Biochemist: This site on an actinomycete phosphopantetheine adenylyltransferase mixes greasy side chains with both acids and bases. How does a minibinder cover it without burying unpartnered charges?

The target is: MRKAVCPGSFDPVTMGHLDIIGRAAQQYDEVTVLVTANPNKPSGMFTVDERLALIKESTAHFVNVKVDNWAGLLVDYTTANGIDAIVKGLRTALDYEYELPMAQMNRKLAGVDTLFLMTDPQYGYISSTLCKEVTKYGGDVSDMLPPAVAAAIVEKVKS

The starting binder, our first baseline, is: MKNAFYSEMDAEDVEEMIDKLLEFMEENGFEILDVRSRPNFDGDMIYKIDLKSEDGEEFEAVVEANEDGVMEIYMENEDYKEALAEFIEEN

Structure prediction before any mutation:
């Protein structure tokens, strides 16, 4: 059984994230989408519980994807859960240069490899931060977000 | 990469904590050669800090910080492991 983890804040999850998660789900028997946040220290636009629920709904069409939360060293999670690979998206060669030291260290510390997937160019400009900023100014980001997330982000900026 | 080590901490304000880490490194005899940062695909900020020890040895510290303030800190030189642990306990 080959297991992967897709770590991130996912505040909120975007179509760019979903593309990488789905491609990992084609390569692995199980994929965990891992929200790396401390649920006892509220921050970001969405609470950890809200992020978990939005990811779960947005990934329900993948039979082998689950969602979890972790507040600690990533390699402690991967070791405890028998994770074979960390899967991350890259937009550019510069992203790779910034990710490489962490990937080498995680392999050294815990024997877990990091596999990089190049982002689909159509999602390369999407980020959670951009979606939040554009929505705050009244812009429409519904094409950049899973449907449940698109609805939730509009409600969050009204609050 | 020399003997590296790994630590984790939580910060309420990541930018402020990075500034404190840089000050701590200077107080402990490091020269800060360069500080670079960029967001990765997942929205986490990655800081690369180039350092020079009093002995002239150059090495890199890397910090990955998410917007929730979880920071993972890697240093290439474990000689400073105890000093970093003290910084983390104090902050």
């Amino acid at each position: 059984m080959r297991k992967a983890v897709c770590p991130g804040s996912f505040d909120p999850v975007t179509m760019g994230h979903l593309d990488i998660i789905g491609r990992a789900a084609q390569q692995y028997d199980e994929v965990t989408v891992l929200v790396t946040a401390n649920p006892n220290k509220p921050s970001g636009m969405f609470t950890v519980d809200e992020r978990l629920a939005l990811i779960k709904e947005s990934t329900a069409h993948f039979v082998n994807v689950k969602v979890d939360n972790w507040a600690g060293l990533l390699v402690d999670y991967t070791t405890a859960n028998g994770i074979d690979a960390i899967v991350k998206g890259l937009r550019t060669a510069l992203d790779y240069e910034y990710e490489l030291p962490m990937a080498q260290m995680n392999r050294k510390l815990a024997g877990v490899d990091t596999l990089f997937l190049m982002t689909d160019p159509q999602y390369g400009y999407i980020s959670s931060t951009l979606c939040k900023e554009v929505t705050k100014y009244g812009g429409d980001v519904s094409d950049m977000l899973p449907p449940a997330v698109a609805a939730a982000i509009v409600e969050k900026v009204k609050s | 990469m020399k003997n590296a080590f790994y630590s984790e901490m939580d910060a309420e304000d990541v930018e402020e904590m990075i500034d404190k880490l840089l000050e701590f490194m200077e107080e402990n005899g490091f020269e800060i050669l360069d500080v670079r940062s960029r967001p990765n695909f997942d929205g986490d900020m990655i800081y690369k800090i180039d350092l020079k020890s009093e002995d002239g040895e150059e090495f890199e510290a890397v910090v990955e910080a998410n917007e929730d303030g979880v920071m993972e800190i890697y240093m290439e030189n474990e000689d400073y492991k105890e000093a970093l642990a003290e910084f983390i306990e104090e902050n």

Structural biologist: Structures and outcomes here are computed, not measured, with each effect drawn from comparing the scores of predicted interfaces.

Biochemist: What does Val70Leu do in the binder's fifth strand?

Structural biologist: It scores level with the baseline and is not kept. Valine grazes target Thr36, Ala37 and Asn38, while the longer leucine rests against target Ala37 and Ala71, to no evident benefit.

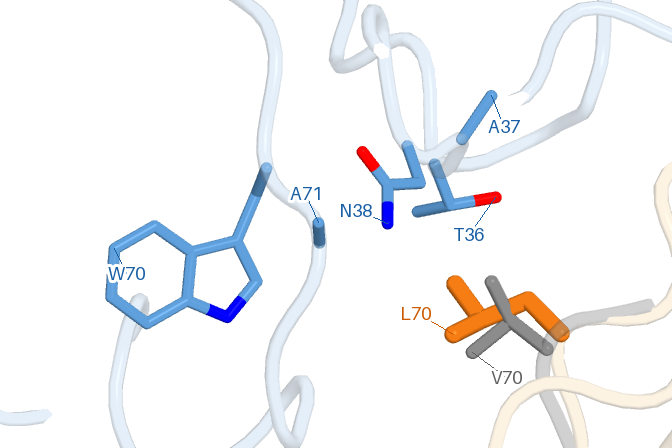
Val70Leu near target Ala37 and Ala71, with the old side chain gray, the new one orange and target residues blue. The close-ups each come from a single predicted structure, whose polar contacts are dashed; a bond that most other predictions lack is treated as absent in the text.

Biochemist: And Asn40Arg with Glu64Asp?

Structural biologist: That variant scores below the baseline. Arg40 turns a hydrogen bond to target Glu99 into a salt bridge, but brings positive charge near target Lys88. The shorter Asp64 loses its bridge to that lysine. Either could be costly.

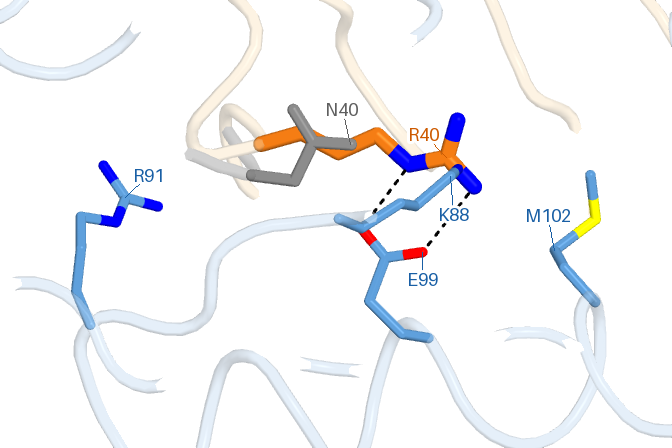
Asn40Arg among target Lys88, Arg91 and Glu99.

Biochemist: What about Arg38Gln, Asp44Thr, Ile46Trp and Val62Met?

Structural biologist: They score far below, and the binder cannot be placed reliably, so the new contacts are unknown. Arg38 originally pairs with target Asp95, and Ile46 lies against target Tyr98 and Glu99, where tryptophan may be too bulky.

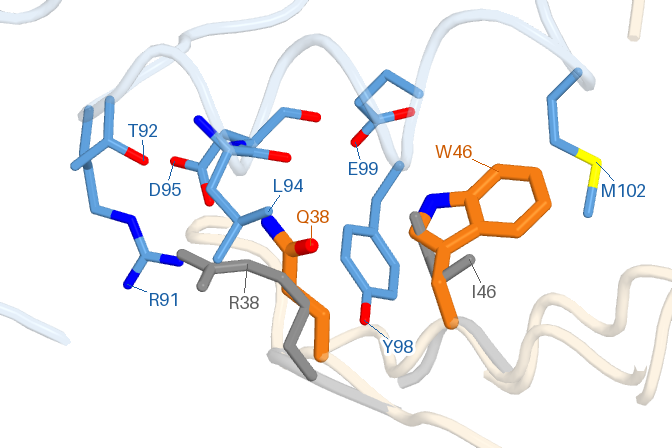
Arg38Gln and Ile46Trp laid onto the baseline pose, near target Asp95, Tyr98 and Glu99.

Biochemist: Ser7Asn and Tyr74Arg?

Structural biologist: The score hardly moves, so the baseline stays. Like tyrosine, Arg74 covers target Met102 and Met105 and hydrogen-bonds to Asn106. Binder position 7 makes little contact either way.

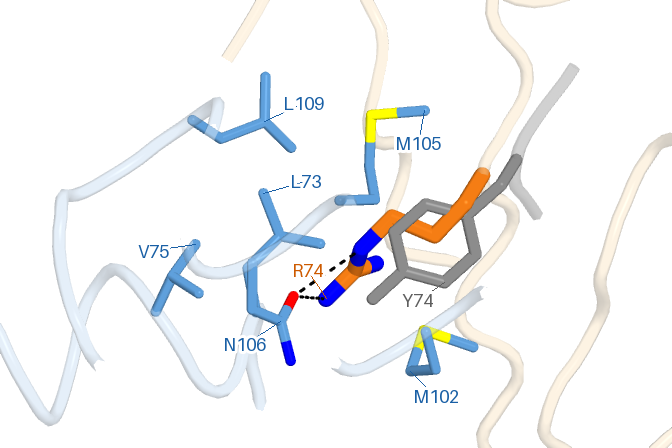
Tyr74Arg beside target Met102, Met105 and Asn106.

Biochemist: How do Ala4Arg, Asp10Tyr, Arg36Val and Asp68Thr fare?

Structural biologist: Below the baseline, with a shifted pose. Thr68 lacks the aspartate's salt bridge to target Arg51 and hydrogen bond to target Ser43, while binder position 4 leaves target Met105. Those losses may outweigh Tyr10's hydrogen bond to target Lys41.

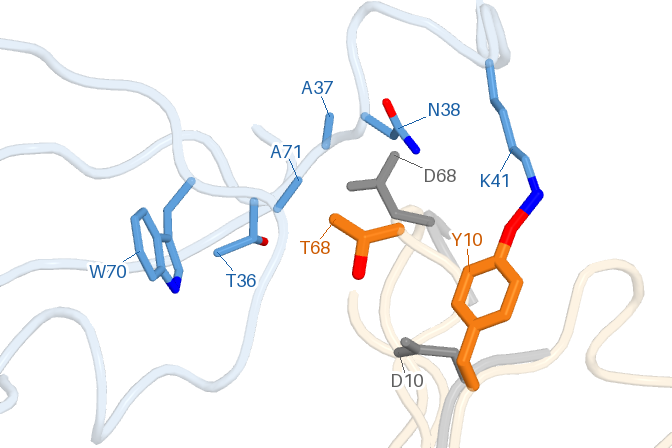
Asp68Thr and Asp10Tyr near target Ala37, Asn38 and Lys41, with the old binder laid onto the new pose.

Biochemist: And Glu72Leu, in the fifth strand?

Structural biologist: It scores above the baseline and is carried forward. Both side chains touch target Leu73, though leucine gives up a hydrogen bond to the backbone of target Leu74. A hydrocarbon probably suits this greasy spot because burying a carboxylate means stripping away its water. Elsewhere, binder Phe41 and Asp42 gain backbone hydrogen bonds to the target.

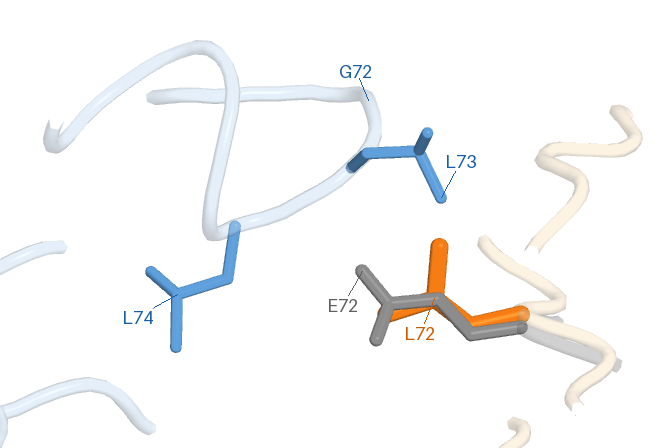
Glu72Leu beside target Gly72, Leu73 and Leu74.

Biochemist: What of Phe5Met, in the first strand?

Structural biologist: This one scores below the new baseline. Phenylalanine only brushes target Leu73, and methionine has no stable contact. Neighbouring contacts rearrange, but they don't clearly explain the drop.

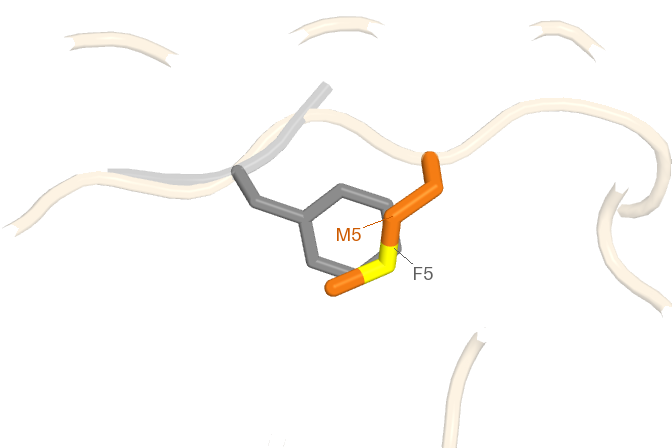
Phe5Met, with the old binder laid onto the new pose and no target residue near enough to draw.

Biochemist: Tyr6Arg with Arg38His?

Structural biologist: The pair scores below the baseline. Binder position 6 leaves target Ala71 and Gly72 for Leu109 and Asn106. His38 avoids arginine's like-charge approach to target Arg91, but trades the salt bridge to target Asp95 for a hydrogen bond.

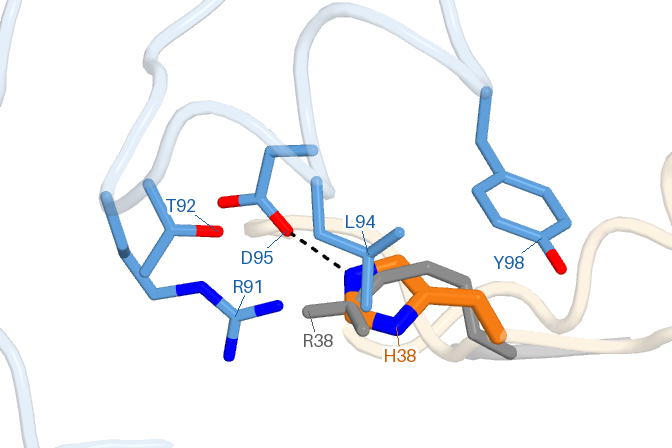
Arg38His near target Arg91, Asp95 and Tyr98.

Biochemist: And Tyr6Gln, Ser7Ala, Asp10Tyr and Arg38His?

Structural biologist: Together they score above the baseline and replace it. Gln6 lies against target Leu73, Met105 and Leu109 and hydrogen-bonds to Asn106, while Ala7 and Tyr10 only skim the target. His38 makes the same contacts as in the previous variant, so the difference presumably lies in the first strand, perhaps in having no charge at position 6.

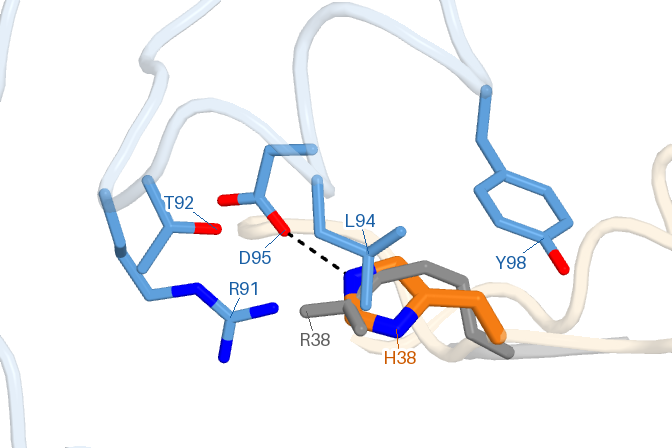
Arg38His beside target Leu94, Asp95 and Tyr98.

Biochemist: What happens with Asn3Phe, Gln6Ser, Glu8Ser and Asp42Asn?

Structural biologist: They score about even and are not adopted. The small serines lose some packing around target Gly72, Leu73 and Leu109, while Asn42 hydrogen-bonds to the backbone of target Pro7. Gains and losses may cancel.

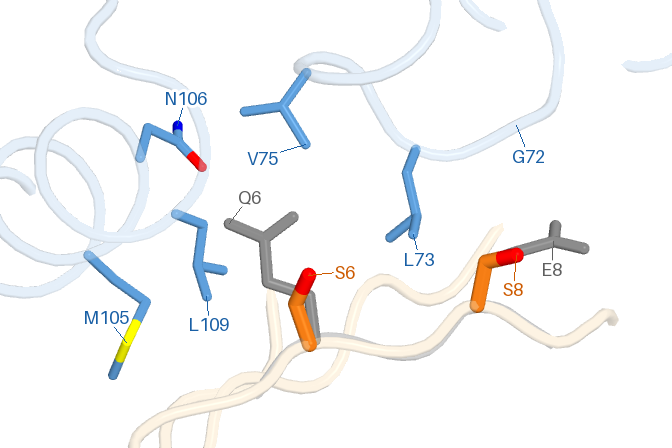
Gln6Ser and Glu8Ser near target Gly72, Leu73 and Leu109.

Biochemist: How about Ala4Val, Glu8Gln, Glu60Leu and Glu64Gln?

Structural biologist: This variant scores above the baseline, and all four changes stay. Val4 reaches beyond target Met105 to Lys108 and Leu109. Leu60 covers target Pro101 and Met105, where glutamate makes scant contact. Gln8 hydrogen-bonds to the backbone of target Ala71. Gln64 gives up the salt bridge to target Lys88 but removes a like charge beside target Glu99. More hydrophobic cover and less repulsion are plausible reasons, though no change is isolated.

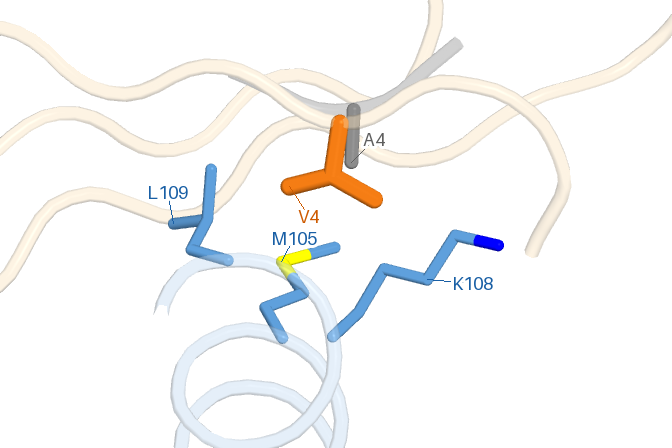
Ala4Val against target Met105, Lys108 and Leu109.

Biochemist: Gln6Tyr, Phe41Ser, Asp42Tyr and Leu60Gly?

Structural biologist: The score falls far below the baseline. Phe41, on a binder loop, nestles among target Gly16, Ile20, Gly89, Arg91 and Thr119. Serine makes hydrogen bonds there but cannot fill that space, and Gly60 abandons target Pro101 and Met105. Tyr42's extensive new packing apparently fails to compensate.

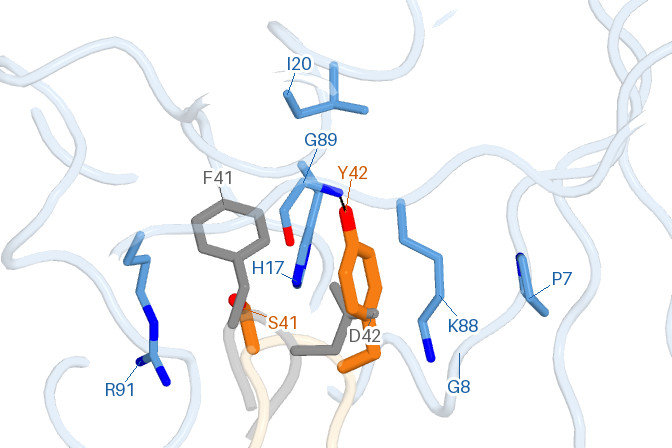
Phe41Ser and Asp42Tyr among target His17, Ile20, Gly89 and Arg91.

Biochemist: And Val4Ala, Gln8Glu, Tyr10Asn and His38Lys?

Structural biologist: These also score far below. Ala4 loses most of valine's packing. In this baseline Tyr10 rests on target Asn38 and Pro39 and, like Gln8, hydrogen-bonds to the backbone of target Ala71, and those contacts vanish. Lys38 bridges to target Asp95 but returns positive charge beside target Arg91. The blame could be shared.

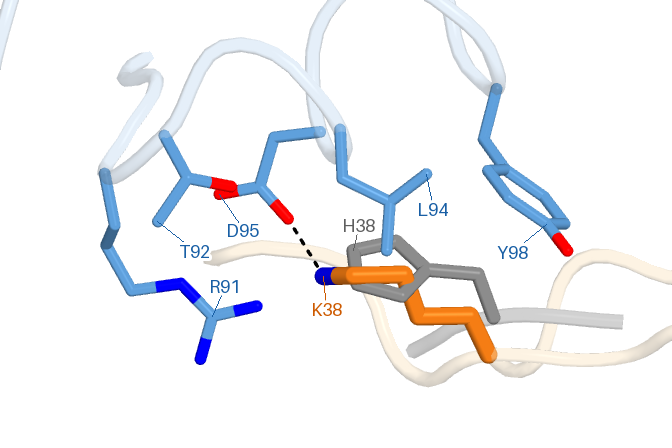
His38Lys near target Arg91, Leu94 and Asp95.

Biochemist: What do Gly43Asp and Tyr80Leu do?

Structural biologist: They score above the baseline, and both are kept. Where glycine has no lasting contact, Asp43 in the third strand hydrogen-bonds to the backbone of target Ser128 and Thr129. Carboxylates are good partners for exposed backbone amides, which may explain the gain. Binder position 80, on a helix, stays clear of the target, though an indirect effect is possible.

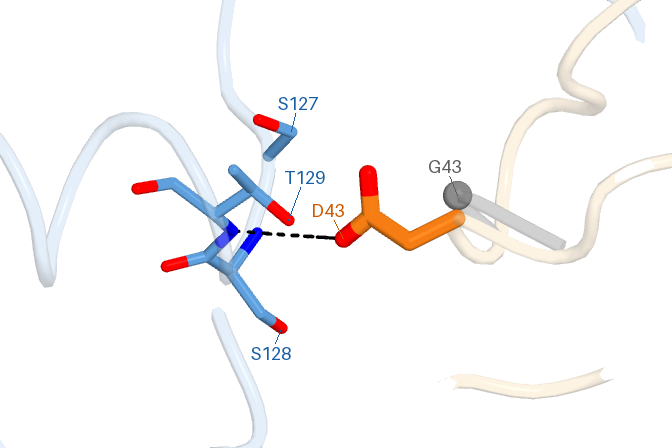
Gly43Asp beside target Ser127, Ser128 and Thr129.

Biochemist: And Gln6Arg, Gln8Arg, Val35Ile and Gln64Arg?

Structural biologist: That set scores far below the baseline. Arg6 and Arg64 form salt bridges with target Asp76 and Glu99, respectively. However, Arg64 puts a like charge by target Lys88 where glutamine offers a hydrogen bond, and Arg8 loses the bond to target Ala71. Ile35 stays off the interface. The added charges may cost more than their bridges return.

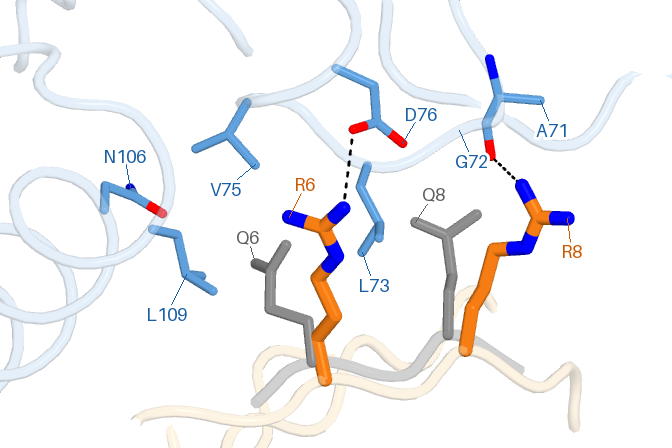
Gln6Arg and Gln8Arg near target Ala71, Leu73 and Asp76.

Biochemist: Which design comes out best?

Structural biologist: The one carrying Ala4Val, Tyr6Gln, Ser7Ala, Glu8Gln, Asp10Tyr, Arg38His, Gly43Asp, Glu60Leu, Glu64Gln, Glu72Leu and Tyr80Leu. It scores far above the start, with a confidently predicted interface.

Its sequence is: MKNVFQAQMYAEDVEEMIDKLLEFMEENGFEILDVRSHPNFDDDMIYKIDLKSEDGEEFLAVVQANEDGVMLIYMENEDLKEALAEFIEEN

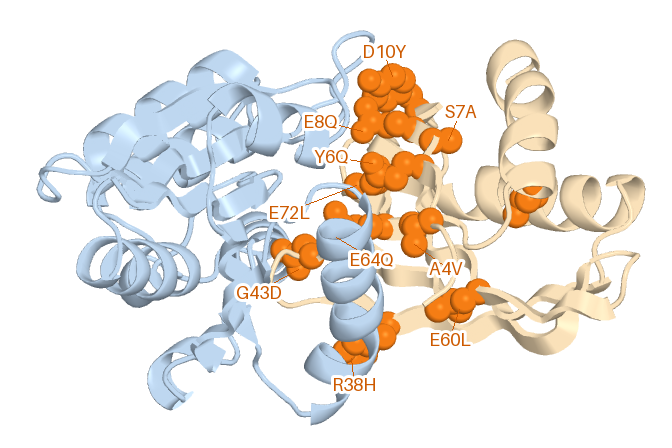
The final complex, with the target pale blue, the binder pale orange and changed side chains as orange spheres.

Biochemist: So what does this target want from a binder?

Structural biologist: The predictions favor hydrophobic cover, with binder Leu72 by target Leu73, and binder Val4, Leu60, Val62 and Tyr74 over the target helix from Pro101 to Leu109. Binder His38 and Ile46 cover target Tyr98, and the ring of binder Phe41 fills the pocket by target Ile20.

They also favor neutral polar side chains at binder positions 6, 8, 10 and 64, and acids with specific partners: binder Asp43 at the backbone of target Ser128 and Thr129, and binder Asp68 at target Arg51. Only Leu72's benefit is isolated, so the rest is inferred from contacts and grouped changes. On that evidence, avoid shrinking binder positions 4, 41 and 60, and avoid placing positive charge beside target Lys88 or Arg91, even when it offers a salt bridge.